# Fitting a nanobody to the strands of an N-acetyltransferase

The surface this nanobody covers is a patch of beta strands and short loops on an N-acetyltransferase from Chloroflexota. It offers greasy side chains to lean against, polar groups for hydrogen bonds and several positive charges.

Target sequence: MDSEQIEVKNNPEKNRFEVILGDQIAMVQYMIAGKNIVFTHTEVPPEFEGKGIAGKMARVALDFAKDEGYRVQALCPFIAAYVRRHPEYQTITWGY

Starting nanobody: QVQLVESGGGLVQAGGSLRLSCAASGRTSSLIAMAWFRQAPGKEREFVAAVIGGVVTVYADSVKGRFTISRDNAKNTVFLQMNSLKPEDTAVYYCAAFTNPGGNIIVENADYWGQGTQVTVSS

This is the structural model for those sequences.
């Protein structure tokens, strides 16, 4: 299963973007304050590694921030690194 | 279990500065964010600034560039430095603290509130 078949869902009740496959979950946690979204933590189970899941979660989360008009703070290292590699998100991210 | 005490409010002329303090005491190790909100007469309490995870600072657009939130880790005290004050900044400023990492920084999610401190900016 490649990343294009995997659905990333926003779970606003838990403040996270998530991918659930079987009994395993990968997620990107966030907090919203005013017009700011802070990505605080990312977890990816070892079983999900090498499938592009983490990158897809980053794209979906950052596209959500862009579409909703949020300014991004990337506290979690994974999202921070993703933004460094993908200039299209730097315009909405603090510190650029 | 956590007490918040604000100080530093007062009367200041437009263009002036004030520094607000919020001292947290009690079981402060559970706090994941501290924030300032303000409430002008006849308006809803609105977000001003927050420190999240002790290191990330975020601001409302209306105060960005003029206000700076900071934290003294040793004393669990959060400050709001307010520069270039305008009459529309007139409000009661409230300190709030948050314990739930799965919740947004909004009035409804604050676990603890201070008593508020009045800031009045005259033209």
């Amino acid at each position: 299963m490649d990343s294009e078949q995997i659905e990333v869902k926003n779970n606003p009740e838990k403040n996270r973007f998530e991918v659930i496959l079987g009994d395993q979950i990968a997620m990107v946690q966030y907090m919203i304050a005013g017009k700011n979204i802070v990505f605080t933590h990312t977890e990816v189970p070892p079983e999900f590694e090498g499938k592009g899941i983490a990158g897809k979660m980053a794209r979906v989360a950052l596209d959500f921030a862009k579409d909703e008009g949020y300014r991004v703070q990337a506290l979690c290292p994974f999202i921070a690194a993703y933004v460094r590699r993908h200039p299209e998100y730097q315009t909405i991210t603090w510190g650029y | 279990q956590v007490q918040l005490v604000e100080s530093g409010g007062g009367l200041v002329q437009a263009g002036g500065s004030l520094r607000l303090s919020c001292a947290a005491s009690g079981r402060t190790s559970s706090l994941i964010a501290m924030a300032w909100f303000r409430q002008a007469p006849g308006k809803e309490r609105e977000f001003v600034a927050a420190v999240i995870g002790g290191v990330v600072t975020v601001y409302a657009d209306s105060v960005k560039g003029r206000f700076t939130i900071s934290r003294d880790n040793a004393k669990n005290t959060v400050f709001l430095q307010m520069n270039s004050l305008k009459p529309e900044d007139t409000a009661v400023y409230y300190c709030a603290a948050f314990t739930n990492p799965g919740g947004n920084i909004i009035v409804e999610n604050a676990d603890y509130w201070g008593q508020g401190t009045q800031v009045t900016v005259s033209s």

Numbering runs sequentially along each chain, not by an antibody scheme. At the start, the nanobody's CDR1 loop rests Ile32 against target Met31. CDR2 covers target Asn36, Val38, Gln73 and Leu75, while CDR3 hydrogen-bonds to target Asn15 and the backbone of target Ile32.

Every structure here, and every gain, loss or tie, is computed rather than measured. All mutations are in the nanobody, and each variant is built on and compared with the best design so far, called the reference.

## Thr57 to Arg, Gly103 to Val, Asn104 to Thr

What comes of a positive charge in CDR2 and two branched residues in CDR3?

Prediction: The modelled interaction gets stronger. Arg57 keeps the backbone hydrogen bond to target Gln73. Val103 makes one to target Asn15, which glycine only brushed. Thr104 still bonds to target Asn15 but gives up asparagine's bond to the target Ile32 backbone. Elsewhere, Pro101 gains a backbone bond to target Thr40, and Tyr59 loses one to target Asn36. Branched residues may steady CDR3, though no mutation can be credited alone. This variant becomes the reference.

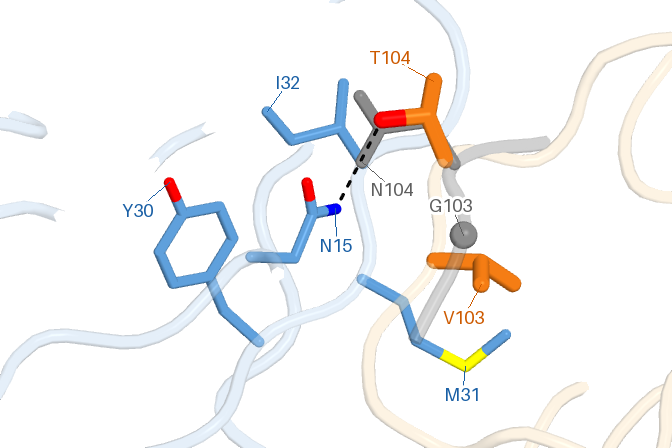
Asn104 to Thr and Gly103 to Val near target Asn15, Met31 and Ile32, with old side chains gray, new ones orange and target residues blue. Only one of the repeated predictions is pictured each time, with dashes for its possible hydrogen bonds; some don't hold up in repeat predictions, and the text doesn't count them.

## Ile32 to Phe, Phe98 to Ile

What if CDR1 gains an aromatic ring and CDR3 loses one?

Prediction: This variant is expected to be a stronger binder. Phe32 keeps isoleucine's contact with target Met31 and also reaches target Thr40, plausibly because a broad ring covers more of the strands. Position 98 only grazes target Met31, before and after. Nanobody Asp61 gains a salt bridge to target Arg71, and Tyr59 recovers its bond, although Lys64 now sits near that same positive arginine. Both mutations join the reference.

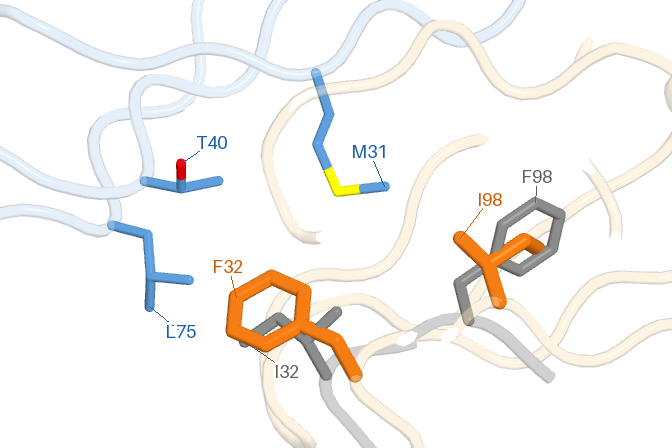
Ile32 to Phe and Phe98 to Ile, with target Met31, Thr40 and Leu75.

## Ile52 to Pro, Gly53 to Gln, Pro101 to Leu

How does moving a proline from CDR3 to CDR2, with a glutamine beside it, play out?

Prediction: The modelled interaction gets much weaker, with no reliable placement on the target. In the reference, Ile52 lies against target Val38, Gly53 skims target Leu75 and Pro101 bonds to target Thr40. Proline restricts a backbone and glycine frees it, so both loops may change shape. The reference stays.

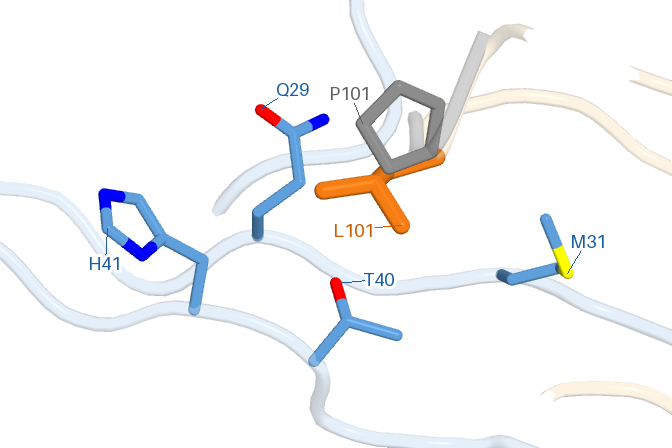
Pro101 to Leu beside target Gln29, Met31, Thr40 and His41.

## Arg57 to Thr, Ile98 to Gly

What happens when threonine returns to 57 and position 98 loses its side chain?

Prediction: A much weaker binder is expected, and its position is uncertain. Threonine made the same backbone bond to target Gln73 in the starting design, and Ile98 hardly meets target Met31, so contacts explain little. Glycine may remove support beneath CDR3.

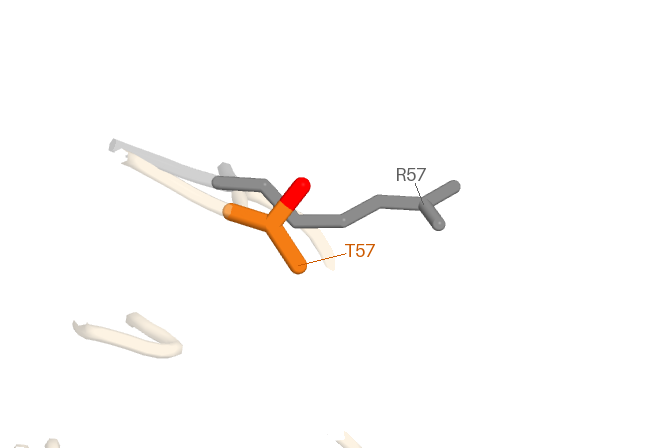
Arg57 to Thr, with no target residue close enough to draw.

## Phe32 to Tyr, Ala33 to Trp, Thr104 to Leu

How do larger side chains in CDR1 and CDR3 fare?

Prediction: The modelled interaction gets far weaker, and no dependable complex emerges. Leucine lacks the hydroxyl that Thr104 can offer target Asn15. Tyrosine and tryptophan also add bulk near target Met31, which Phe32 already covers, so crowding is possible too.

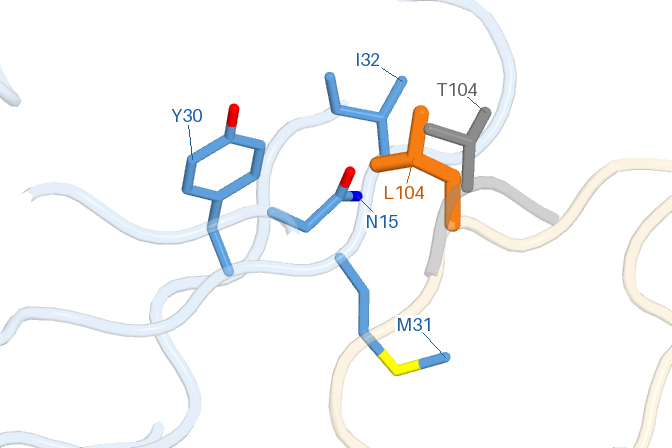
Thr104 to Leu, laid onto the reference's pose, with target Asn15, Met31 and Ile32.

## Val58 to Ile, Gly102 to Lys

What do an extra carbon at 58 and a lysine at 102 do?

Prediction: This variant is expected to be a much weaker binder, without a trustworthy pose. Val58 had rested against target Asn36. Gly102 had lightly skirted target Lys14, Asn15, Gln29, Tyr30 and Met31, where a lysine might be cramped or repelled by target Lys14.

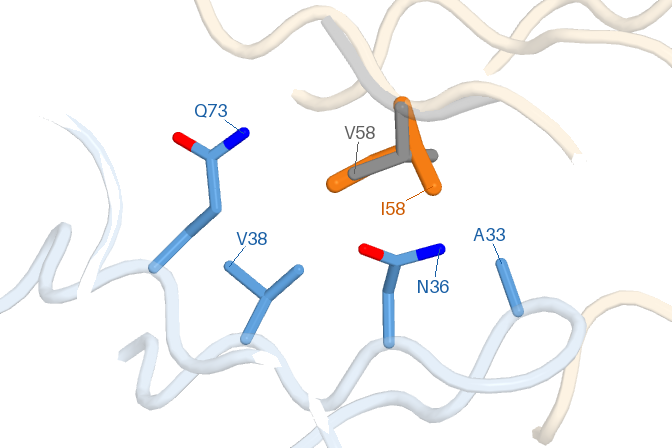
Val58 to Ile among target Ala33, Asn36, Val38 and Gln73.

## Arg57 to Asp, Gly102 to Tyr

What follows a charge reversal at 57 and a ring at 102?

Prediction: The modelled interaction gets much weaker. Asp57 keeps the backbone bond to target Gln73, and Tyr102 settles against target Gln29. However, Phe32 and Pro101 both lose target Thr40, and Asp61 loses its salt bridge. The nanobody may be shifting to accommodate the ring.

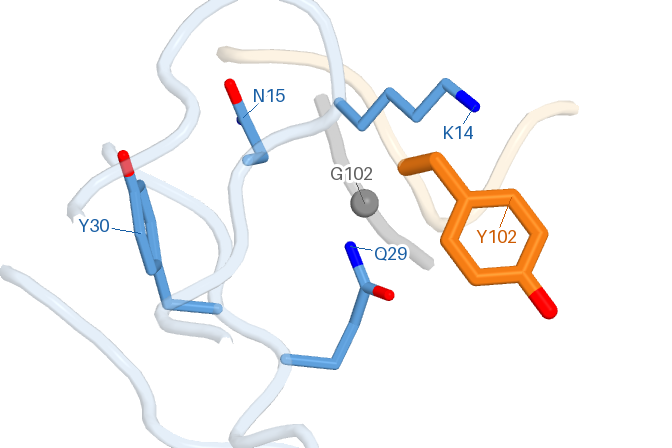
Gly102 to Tyr beside target Lys14, Asn15, Gln29 and Tyr30.

## Arg57 to His, Val58 to Arg, Ile98 to Arg

What if histidine takes 57 and arginines take 58 and 98?

Prediction: Expect a far weaker binder, with no well-defined placement. Val58, against target Asn36, and Ile98, at the edge of target Met31, are compact and nonpolar. Long, charged replacements may be hard to house, especially with target Lys35 near position 58.

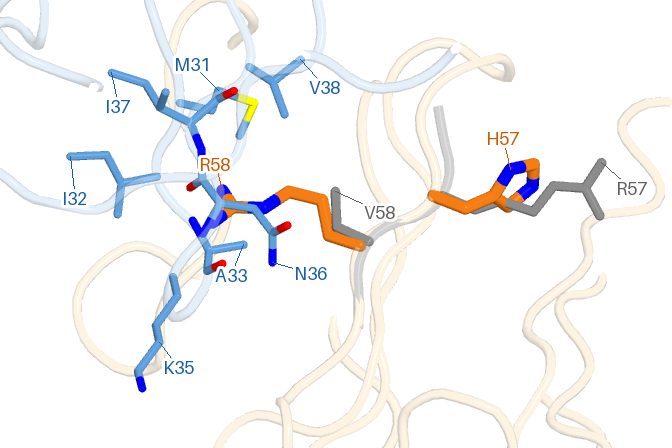
Val58 to Arg and Arg57 to His, laid onto the reference's pose, with target Ala33, Lys35, Asn36 and Val38.

## Arg57 to Lys, Pro101 to Ser, Gly102 to Asp

How does a more polar CDR3 do alongside lysine at 57?

Prediction: The modelled interaction gets weaker. Lys57 preserves the backbone bond to target Gln73. Ser101 trades proline's bond to target Thr40 for hydrogen bonds to target Gln29, which Asp102 also leans against. These new contacts may not repay the loss of the loop shape that proline and glycine allow.

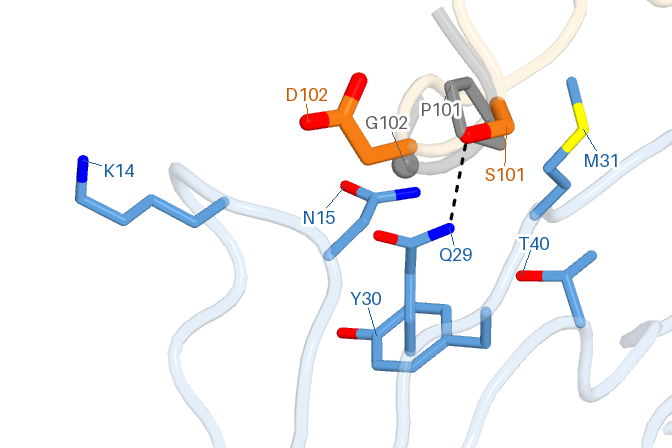
Pro101 to Ser and Gly102 to Asp, with target Lys14, Asn15, Gln29 and Thr40.

## Ile52 to Leu, Tyr59 to Trp

What do two conservative swaps in CDR2 bring?

Prediction: The result is expected to be a much weaker binder. Leu52 keeps target Val38 and adds target Met31, Trp59 retains the backbone bond to target Asn36, and Lys64 meets target Trp94. Pro101's bond to target Thr40 disappears, which may matter, but the contacts do not account for so large a drop.

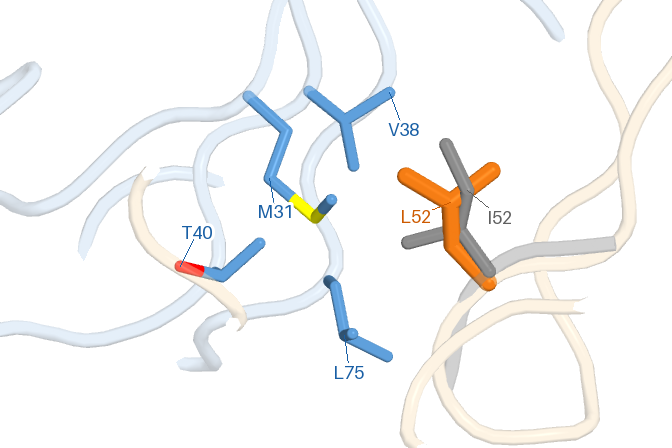
Ile52 to Leu among target Met31, Val38, Thr40 and Leu75.

## Val58 to Tyr, Tyr59 to Phe, Gly102 to Thr

What about adjacent rings in CDR2 and a threonine in CDR3?

Prediction: The modelled interaction gets far weaker, leaving the pose in doubt. Tyr59 bonds to target Asn36 through backbone, which phenylalanine could in principle preserve. Added bulk at 58, beside that asparagine, or at closely surrounded 102 seems a likelier cause.

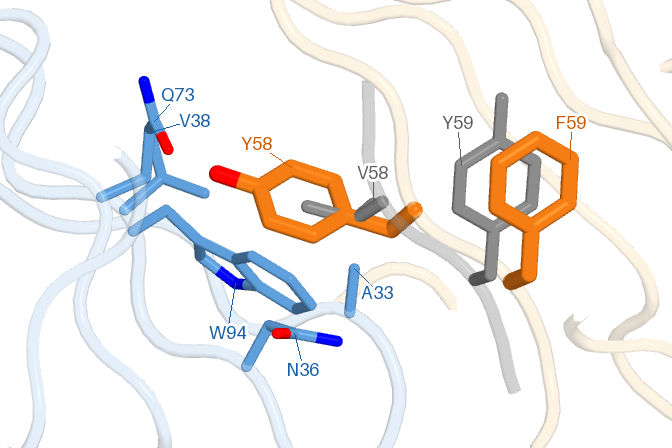
Val58 to Tyr and Tyr59 to Phe, with target Ala33, Asn36, Val38, Gln73 and Trp94.

## Ile98 to Leu, Pro101 to Asn, Gly102 to His

How does CDR3 respond to leucine and two hydrogen-bonding side chains?

Prediction: A weaker binder is expected. Leu98 remains marginal to target Met31, Asn101 keeps the backbone bond to target Thr40, and His102 adds packing and a hydrogen bond with target Gln29. The contacts alone would not suggest a loss, so loop shape may be responsible.

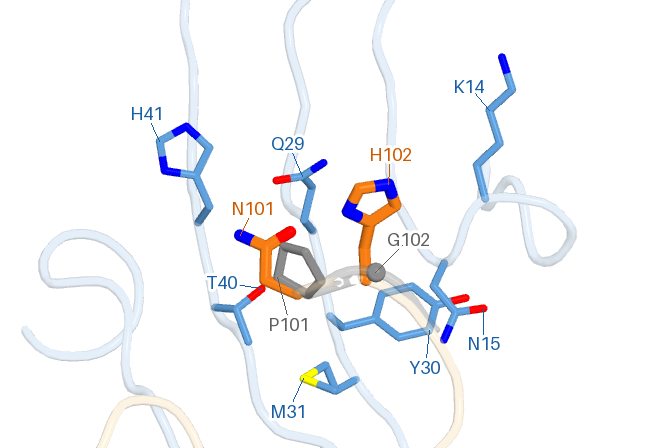
Gly102 to His and Pro101 to Asn near target Asn15, Gln29, Thr40 and His41.

## Ile52 to Leu, Gly102 to Asp, Thr104 to Val

What happens when leucine at 52 and aspartate at 102 meet valine at 104?

Prediction: The modelled interaction gets much weaker, and the nanobody finds no convincing position. Valine matches threonine's shape but has no hydroxyl for target Asn15. The other mutations, at sites facing target Val38 and Gln29, each appeared in a weaker variant already, so the blame cannot be assigned.

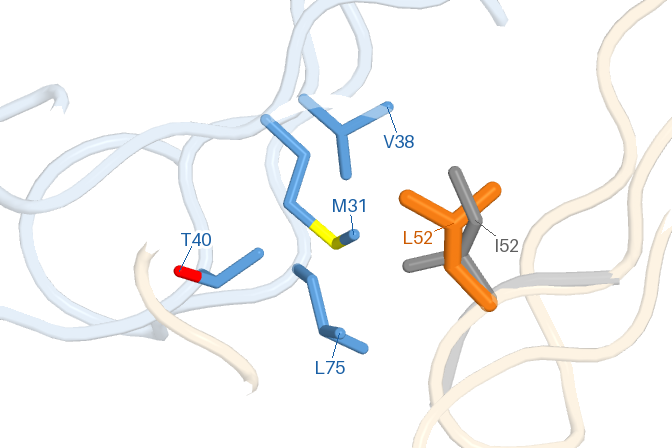
Ile52 to Leu, laid onto the reference's pose, with target Met31, Val38, Thr40 and Leu75.

## Met34 to Val, Val107 to Thr, Ala110 to Val

What do three branched residues in CDR1 and CDR3 change?

Prediction: This variant is expected to be a stronger binder. None of these positions holds a lasting contact with the target, before or after, but Pro101 now rests against target Gln29. The effect is presumably indirect, perhaps through better-supported loops. All three mutations enter the reference.

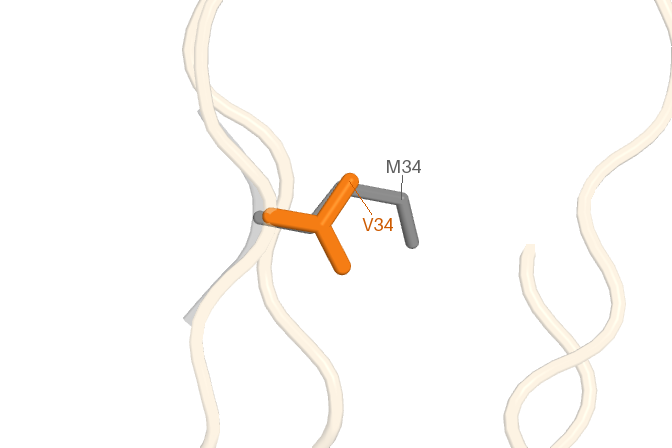
Met34 to Val, with no target residue near enough to show.

## Ile98 to Phe, Val103 to Gly, Thr104 to Asn

What if three CDR3 positions return to their starting residues?

Prediction: The modelled interaction gets much weaker. Asn104 regains its bond to the target Ile32 backbone, but Gly103 loses the bond to target Asn15 and Phe98 drifts from the target. Pro101 loses target Gln29 and Thr40, and Phe32 loses a contact with target Leu75. Together, the replaced residues appear to position the loop.

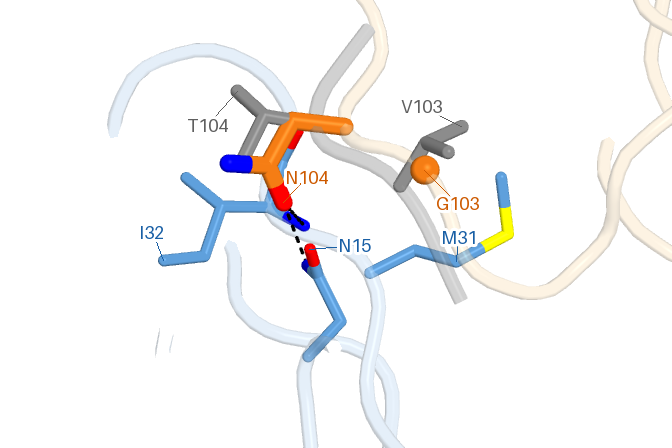
Thr104 to Asn and Val103 to Gly, with target Asn15, Met31 and Ile32.

## Val56 to Phe, Ile98 to Leu

How does a ring at 56 fare with leucine at 98?

Prediction: Expect a weaker binder. Phe56 keeps valine's contacts with target Val38, Gln73 and Leu75 and adds target Ala74. Yet Tyr59 loses its backbone bond to target Asn36, and Leu98 slips away from target Met31. The ring may nudge CDR2 aside, though leucine could also contribute.

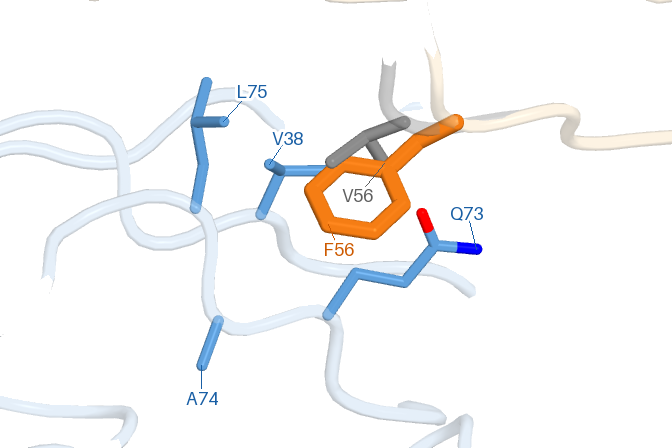
Val56 to Phe against target Val38, Gln73, Ala74 and Leu75.

## Gly53 to Leu, Asn100 to Thr, Gly102 to Ser

What comes of giving two glycines side chains and putting threonine at 100?

Prediction: The modelled interaction gets far weaker. Leu53 presses against target Leu75, but Phe32 loses that residue and target Thr40, while Ile52 loses target Val38. Thr100 and Ser102 give up their light touch on target Met31. The leucine may displace its neighbours from the hydrophobic patch. The reference stays.

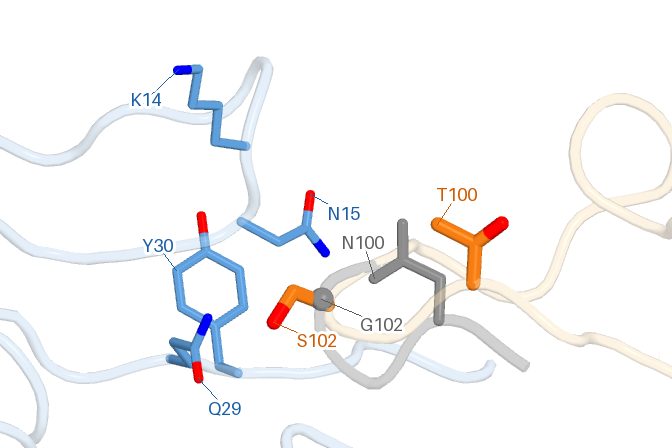
Gly102 to Ser and Asn100 to Thr, with target Lys14, Asn15, Gln29 and Tyr30.

## What this target wants from a binder

The best design carries Phe32, Val34, Arg57, Ile98, Val103, Thr104, Thr107 and Val110. It is expected to be a much stronger binder than the start, and its interface is modelled with confidence.

Final nanobody: QVQLVESGGGLVQAGGSLRLSCAASGRTSSLFAVAWFRQAPGKEREFVAAVIGGVVRVYADSVKGRFTISRDNAKNTVFLQMNSLKPEDTAVYYCAAITNPGVTIITENVDYWGQGTQVTVSS

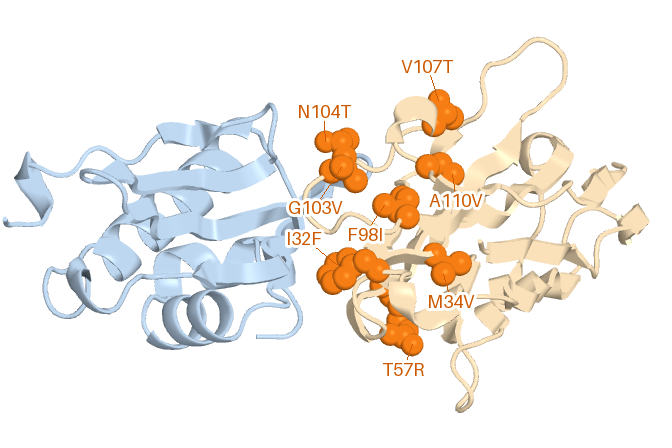
The final complex, with the target pale blue, the nanobody pale orange and side chains that differ from the start as orange spheres.

The predictions favor close-fitting hydrophobic cover for the target's strands. That means a ring at nanobody position 32 over target Met31, Thr40 and Leu75, with branched Ile52 and Val56 around target Val38. Compact Val58 meets target Asn36, and Ile105 lies against target Met31 and Ala33.

Backbone hydrogen bonds surround this patch: Arg57 to target Gln73, Tyr59 to target Asn36, Pro101 to target Thr40, Val103 to target Asn15 and Ile105 to target Ile32. A small polar side chain at 104 suits target Asn15, and acidic Asp61 pairs with target Lys35 and Arg71. Residues with little or no direct contact, at 34, 98, 107 and 110, may help by holding the loops in place.

The predictions argue against replacing Gly53, Pro101 or Gly102, enlarging 56 or 58, or making 104 nonpolar. Those mutations always came with others, so each warning is tentative. Above all, the modelled results discourage gaining a new contact at the cost of those already holding the nanobody to the strands.